Student: The target is glycine cleavage system H protein from Sedimenticola, possibly one domain of it, and the binder is an antibody Fv made of VH and VL. Each chain is numbered straight through from its first residue.
Target sequence: MQLPDDRRYSPEHVWALVENNELVVGITDHAQSALGSVVSLDLPAKGQNICTSDICGTIESMKTASDLIAPLNARVVDINDSVEMDPEMINEDPYGEGWLLRLTEFDMEEYHKLLDAGSYQELIE
Starting design: VH: EVQLVQSGAEVKKPGASVKVSCKASGFPFLYYSIHWVRQRPGQGLEWIGWIVTSSGFTMFDPKFQGKARITVDASISTAYLELSRLRSDDTAVYYCSRSYLSYWGQGTLVTVSS VL: AVVMTQTPLSLPVTLGQPASISCKSSQSLLQSNGNAYLNWFQQRPGQSPKRLIYLVSKRDSGVPDRFSGSGSGTDFTLKISRVEAEDLGVYYCWQGTHFPDTFGQGTKLEIK
How does the starting design sit?

Tutor: VH covers one side of the site. In CDR-H1, Y31 packs on target N21, F106 and M108, while S33 and H35 hydrogen-bond to target E105. In CDR-H2, S54 and S55 reach target E22, and V52, F57 and M59 cover target V77, T104, K46 and G47. VL brings CDR-L1 against the target stretch from N49 to D54, and its D101 forms a salt bridge with target R75. These structures, and every change in binding discussed here, come from a prediction model's view of the interface; no laboratory has tested them.

Student: The first mutation is VH Y100K, in CDR-H3. Y100 packs on target E105 and its side chain hydrogen-bonds to that residue's backbone. What does lysine do?

Tutor: Computed binding goes up, so K100 joins the template. Lysine keeps the hydrogen bond to the E105 backbone but loses the tyrosine's packing, and nearby S99 loses its own bond to E105. A likely reason for the gain is charge: a positive side chain suits a spot beside an acidic one.

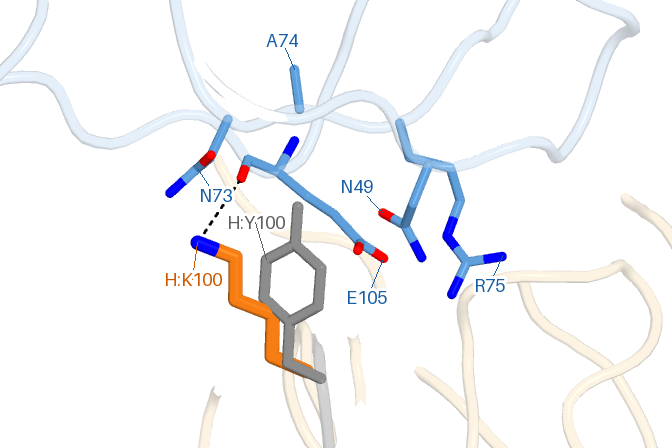
VH Y100K, with the old side chain in gray, the new one in orange and target residues N49, N73, A74, R75 and E105 in blue. These views use one predicted model apiece and draw its polar contacts as dashes; the text follows the consensus of the predictions, so the two can differ.

Student: The next round pairs VH W50Y with VL N33G. W50 packs on target R75 and T104. N33 packs on target D54, bonds to it through its backbone, and uses its side chain to bond to the backbone of T52. Does the pair help?

Tutor: Predicted binding is essentially unchanged, and the template stays as it is. Y50 still packs on R75 but not T104, and G33 keeps only the backbone bond to D54. Several neighbouring contacts go too, including H35 to E105, while Y31 gains a backbone bond to E105. The contacts alone don't explain why the balance comes out level, and the two mutations can't be judged separately.

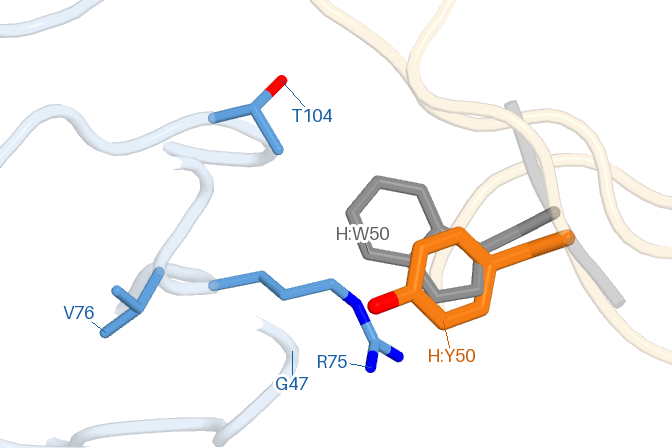
VH W50Y beside target residues G47, R75, V76 and T104.

Student: Back to VH position 100, now with K100D. The lysine bonds to the backbone of target E105. What if the charge is reversed?

Tutor: The modelled interface deteriorates sharply, and K100 stays. The model no longer places D100 with any confidence, so there are no new contacts to read. Repulsion between two acidic side chains, D100 and E105, is a plausible cause.

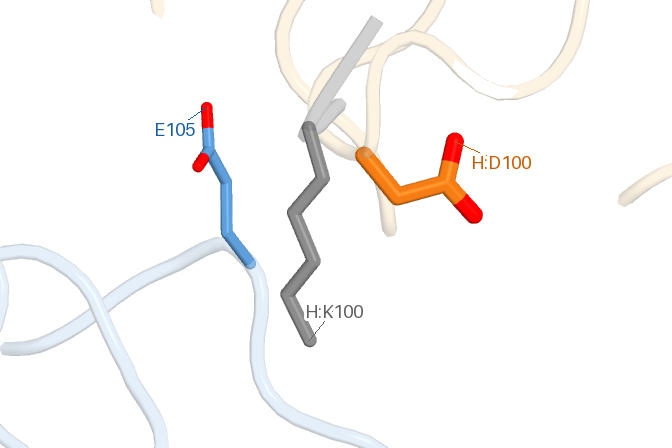
VH K100D, laid onto the earlier design's pose, with target residue E105.

Student: Over to VL, with Q31M in CDR-L1. Q31 packs on target C51. Is methionine any different there?

Tutor: It ranks higher, and M31 enters the template. M31 packs on C51 as glutamine did, N33 now touches C51 as well, and Y37 lets go of it. Methionine is less polar than glutamine, which probably suits contact with a cysteine better.

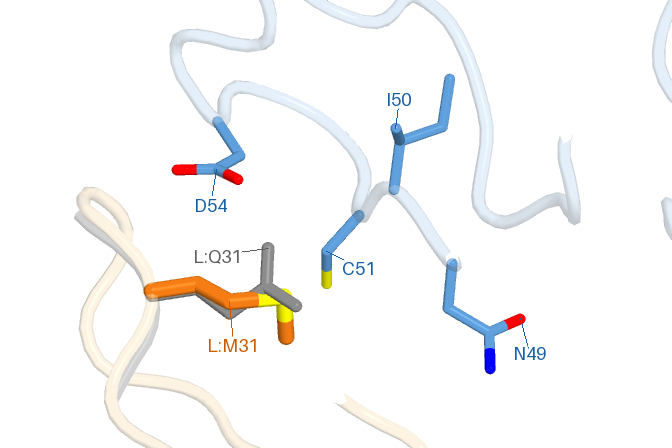
VL Q31M near target residues N49, I50, C51 and D54.

Student: VL G96L comes next, in CDR-L3. G96 has no side chain, and its backbone hydrogen-bonds to target N49. Could a leucine add contact?

Tutor: It does add contact, yet predicted affinity is lower, and G96 is kept. L96 holds the backbone bond and also packs on N49. Elsewhere, VL Y37 regains C51 and VH Y31 loses target V18. Perhaps a greasy side chain gains little against a polar asparagine, though the contacts don't fully account for the drop.

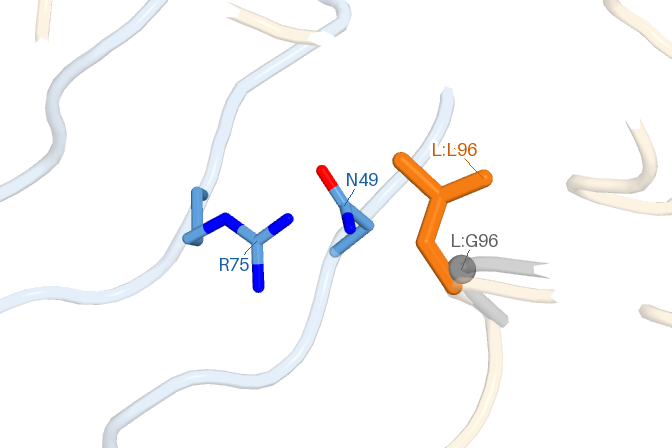
VL G96L with target residues N49 and R75.

Student: Now VL Y37N, in CDR-L1. Y37 packs on target N49 and I50, and its side chain bonds to the I50 backbone. Can a small polar residue stand in?

Tutor: Predicted binding is far weaker, so Y37 remains. The model can't settle on a reliable position for N37. Asparagine lacks the broad aromatic ring, and losing that surface is the likeliest problem.

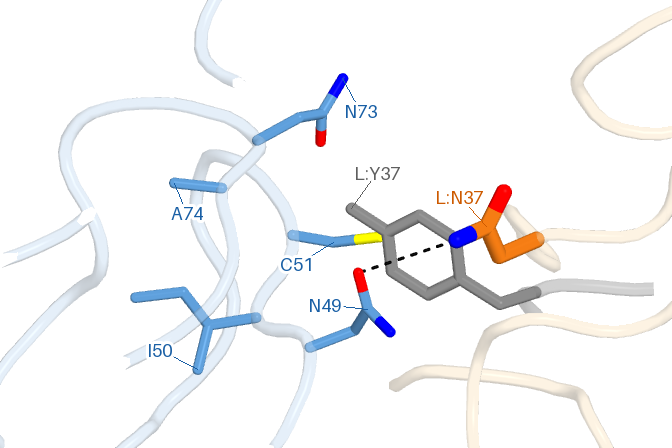
VL Y37N around target residues N49, I50, C51, N73 and A74.

Student: This round joins VH S54H and VL D101W. S54 hydrogen-bonds to target E22, and D101 has the salt bridge with target R75. How do they fare together?

Tutor: Computed binding goes down steeply, and neither is carried forward. Neither new side chain gets a trustworthy placement. Tryptophan can't replace the aspartate's negative charge opposite R75, which may contribute, but the round doesn't show how much of the loss belongs to each mutation.

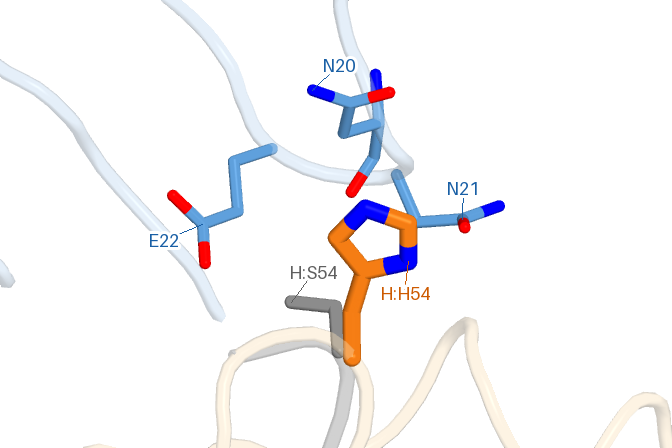
VH S54H, laid onto the earlier design's pose, with target residues N20, N21 and E22.

Student: Next is VH S33L, in CDR-H1. S33 packs on target E105 and hydrogen-bonds to it. What happens with leucine?

Tutor: The design ranks far lower, and S33 stays. L33 packs on both R75 and E105, but it can't hydrogen-bond through its side chain. H35 also loses its bond to E105, although S99 picks one up. The likely lesson is that an acidic residue wants a polar partner more than extra greasy surface.

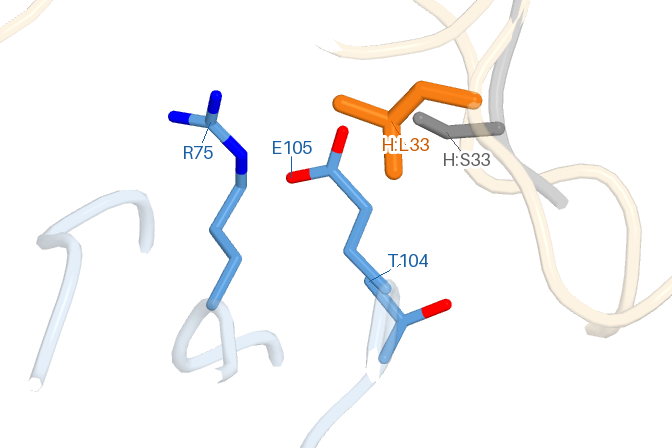
VH S33L against target residues R75, T104 and E105.

Student: Then VH L30N plus VL Y37F. L30 packs on target N21, and Y37 has the contacts we covered earlier. Phenylalanine keeps the ring, so is that enough?

Tutor: Not in this pairing: the modelled interface is much poorer, and the template is unchanged. Neither N30 nor F37 is positioned with confidence. F37 can't make the tyrosine's hydrogen bond and N30 is more polar than leucine, but the result can't be pinned on either one.

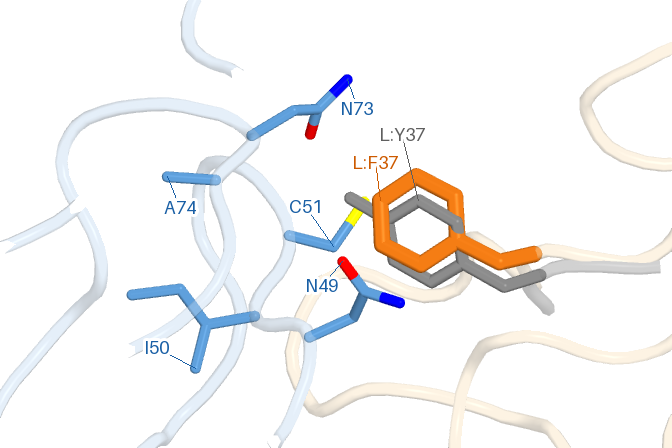
VL Y37F, laid onto the earlier design's pose, with target residues N49, I50, C51, N73 and A74.

Student: VH S54N tests position 54 by itself. The serine bonds to target E22, and asparagine can hydrogen-bond too.

Tutor: Even so, predicted affinity is far lower, and S54 is retained. N54 turns to the neighbouring N20, packing on it and bonding to its backbone, and the link to E22 is gone. Asparagine is larger than serine, which may be why it ends up with a different partner.

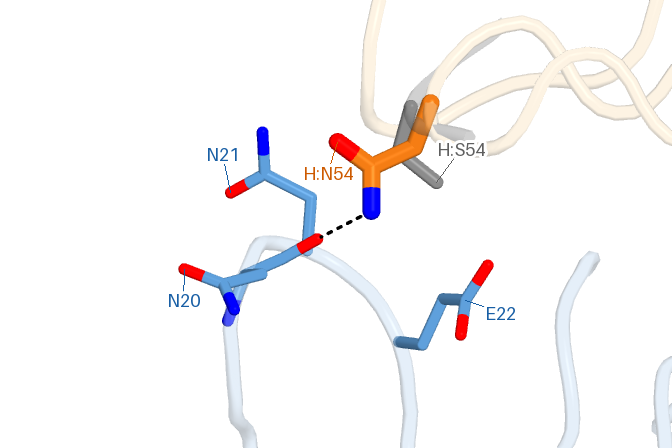
VH S54N with target residues N20, N21 and E22.

Student: Another pair: VH S102D and VL Y37W. S102, in CDR-H3, has no steady contact with the target, while Y37 packs on N49 and I50 and bonds to the I50 backbone. What does the model say?

Tutor: Computed binding goes up by a large margin, and both mutations enter the template. W37 packs on N49, I50, C51 and N73, giving up the tyrosine's hydrogen bond. D102 still has no steady target contact. The wider aromatic surface of tryptophan is a reasonable explanation, but the two were never separated, so a share for D102 can't be excluded.

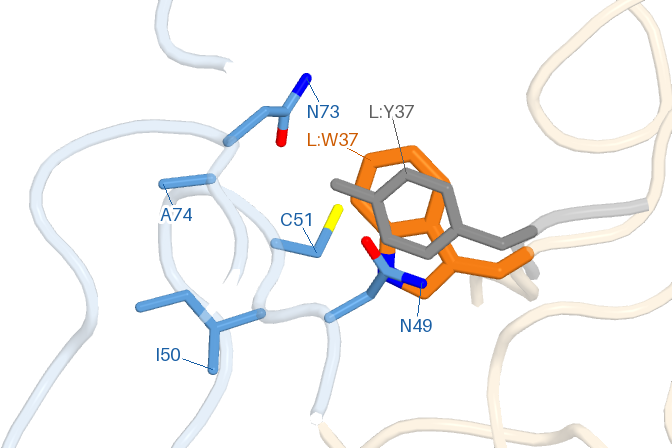
VL Y37W among target residues N49, I50, C51, N73 and A74.

Student: VH F57P is next, in CDR-H2, where F57 packs on target K46 and V77.

Tutor: Predicted binding is much weaker, so F57 stays. P57 only grazes V77 and misses K46. Y31 gains a bond to N21, but K100 no longer packs on E105. Proline is smaller and has no aromatic ring, so it probably covers too little.

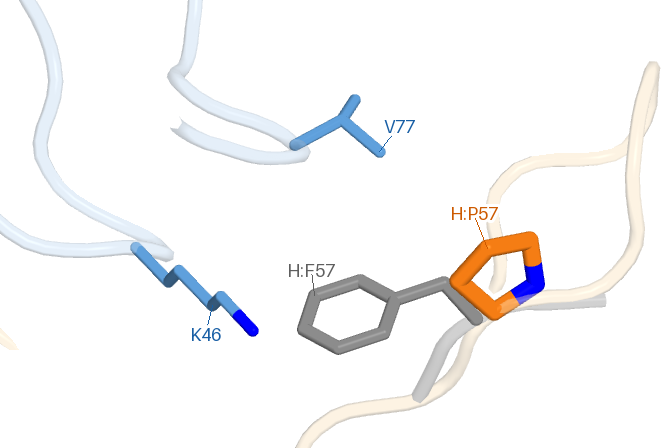
VH F57P near target residues K46 and V77.

Student: What about VL G96F? The glycine's backbone still bonds to target N49.

Tutor: The modelled interface deteriorates badly, and G96 holds its place. F96 has no dependable pose. Given the smaller loss with leucine, bulk at this position looks like the trouble.

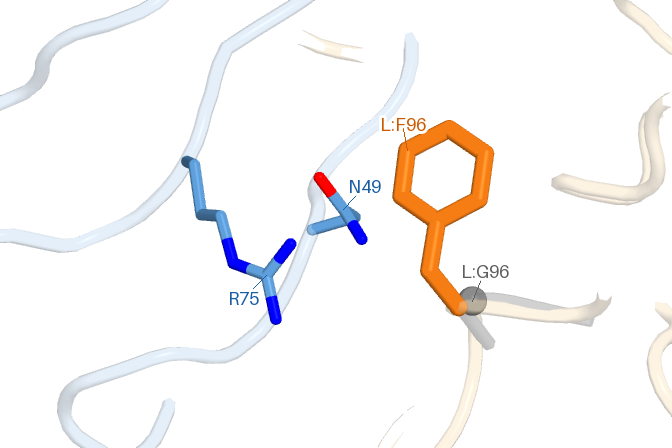
VL G96F, laid onto the earlier design's pose, with target residues N49 and R75.

Student: And VL S32N, in CDR-L1? S32 bonds to target D54 through both backbone and side chain. Its side chain also bonds to the I55 backbone, and it packs on I55.

Tutor: It ranks far lower, and S32 is kept. N32 retains the backbone bond to D54 and the packing on I55, but both side-chain bonds vanish. M31 also stops packing on D54, and K100 on E105. Asparagine is still polar, so its larger size is the more likely reason.

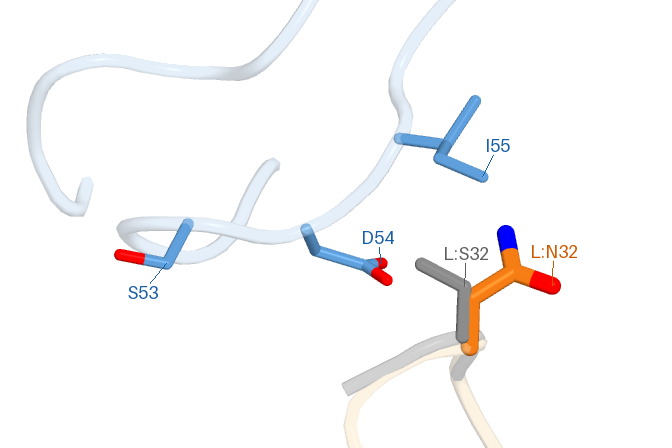
VL S32N beside target residues S53, D54 and I55.

Student: Where does that leave the template?

Tutor: The best design overall carries VH Y100K and S102D with VL Q31M and Y37W, and its predicted binding is far stronger than the starting design's.
Final design: VH: EVQLVQSGAEVKKPGASVKVSCKASGFPFLYYSIHWVRQRPGQGLEWIGWIVTSSGFTMFDPKFQGKARITVDASISTAYLELSRLRSDDTAVYYCSRSKLDYWGQGTLVTVSS VL: AVVMTQTPLSLPVTLGQPASISCKSSQSLLMSNGNAWLNWFQQRPGQSPKRLIYLVSKRDSGVPDRFSGSGSGTDFTLKISRVEAEDLGVYYCWQGTHFPDTFGQGTKLEIK

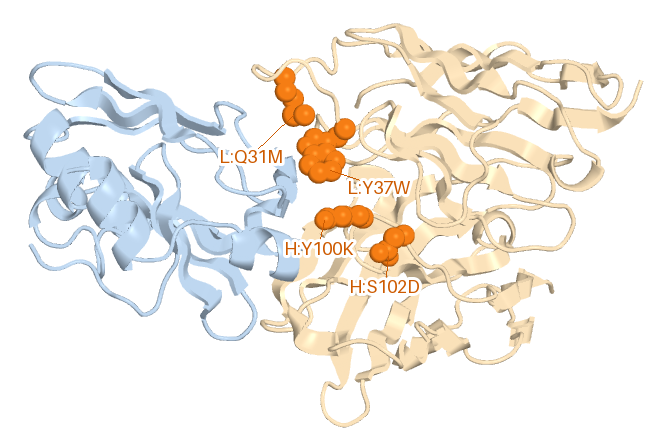
The whole final complex, with the target in pale blue, the binder in pale orange and the side chains that differ from the start as orange spheres.

Student: So what does this target want from a binder?

Tutor: The predictions favor matching its acidic spots with small polar or positive side chains. At E105, that means serine at VH 33 and lysine at VH 100, where aspartate fares far worse. E22 and D54 are served by serines at VH 54 and VL 32, and asparagine is a poor substitute at either. Around N49 to C51, a broad aromatic at VL 37 looks valuable: tryptophan did well, though alongside S102D, and asparagine did badly. Methionine suits VL 31, next to C51. VH 57 needs phenylalanine's coverage of K46 and V77. Glycine is best left at VL 96, since both larger residues tried there lowered predicted binding. Keeping VL D101 opposite R75 is sensible on charge, but its only replacement came paired with another mutation. VH 50 and VL 33 seem more tolerant, though they too were changed only together. Above all, avoid trading a hydrogen bond to an acidic residue for extra bulk.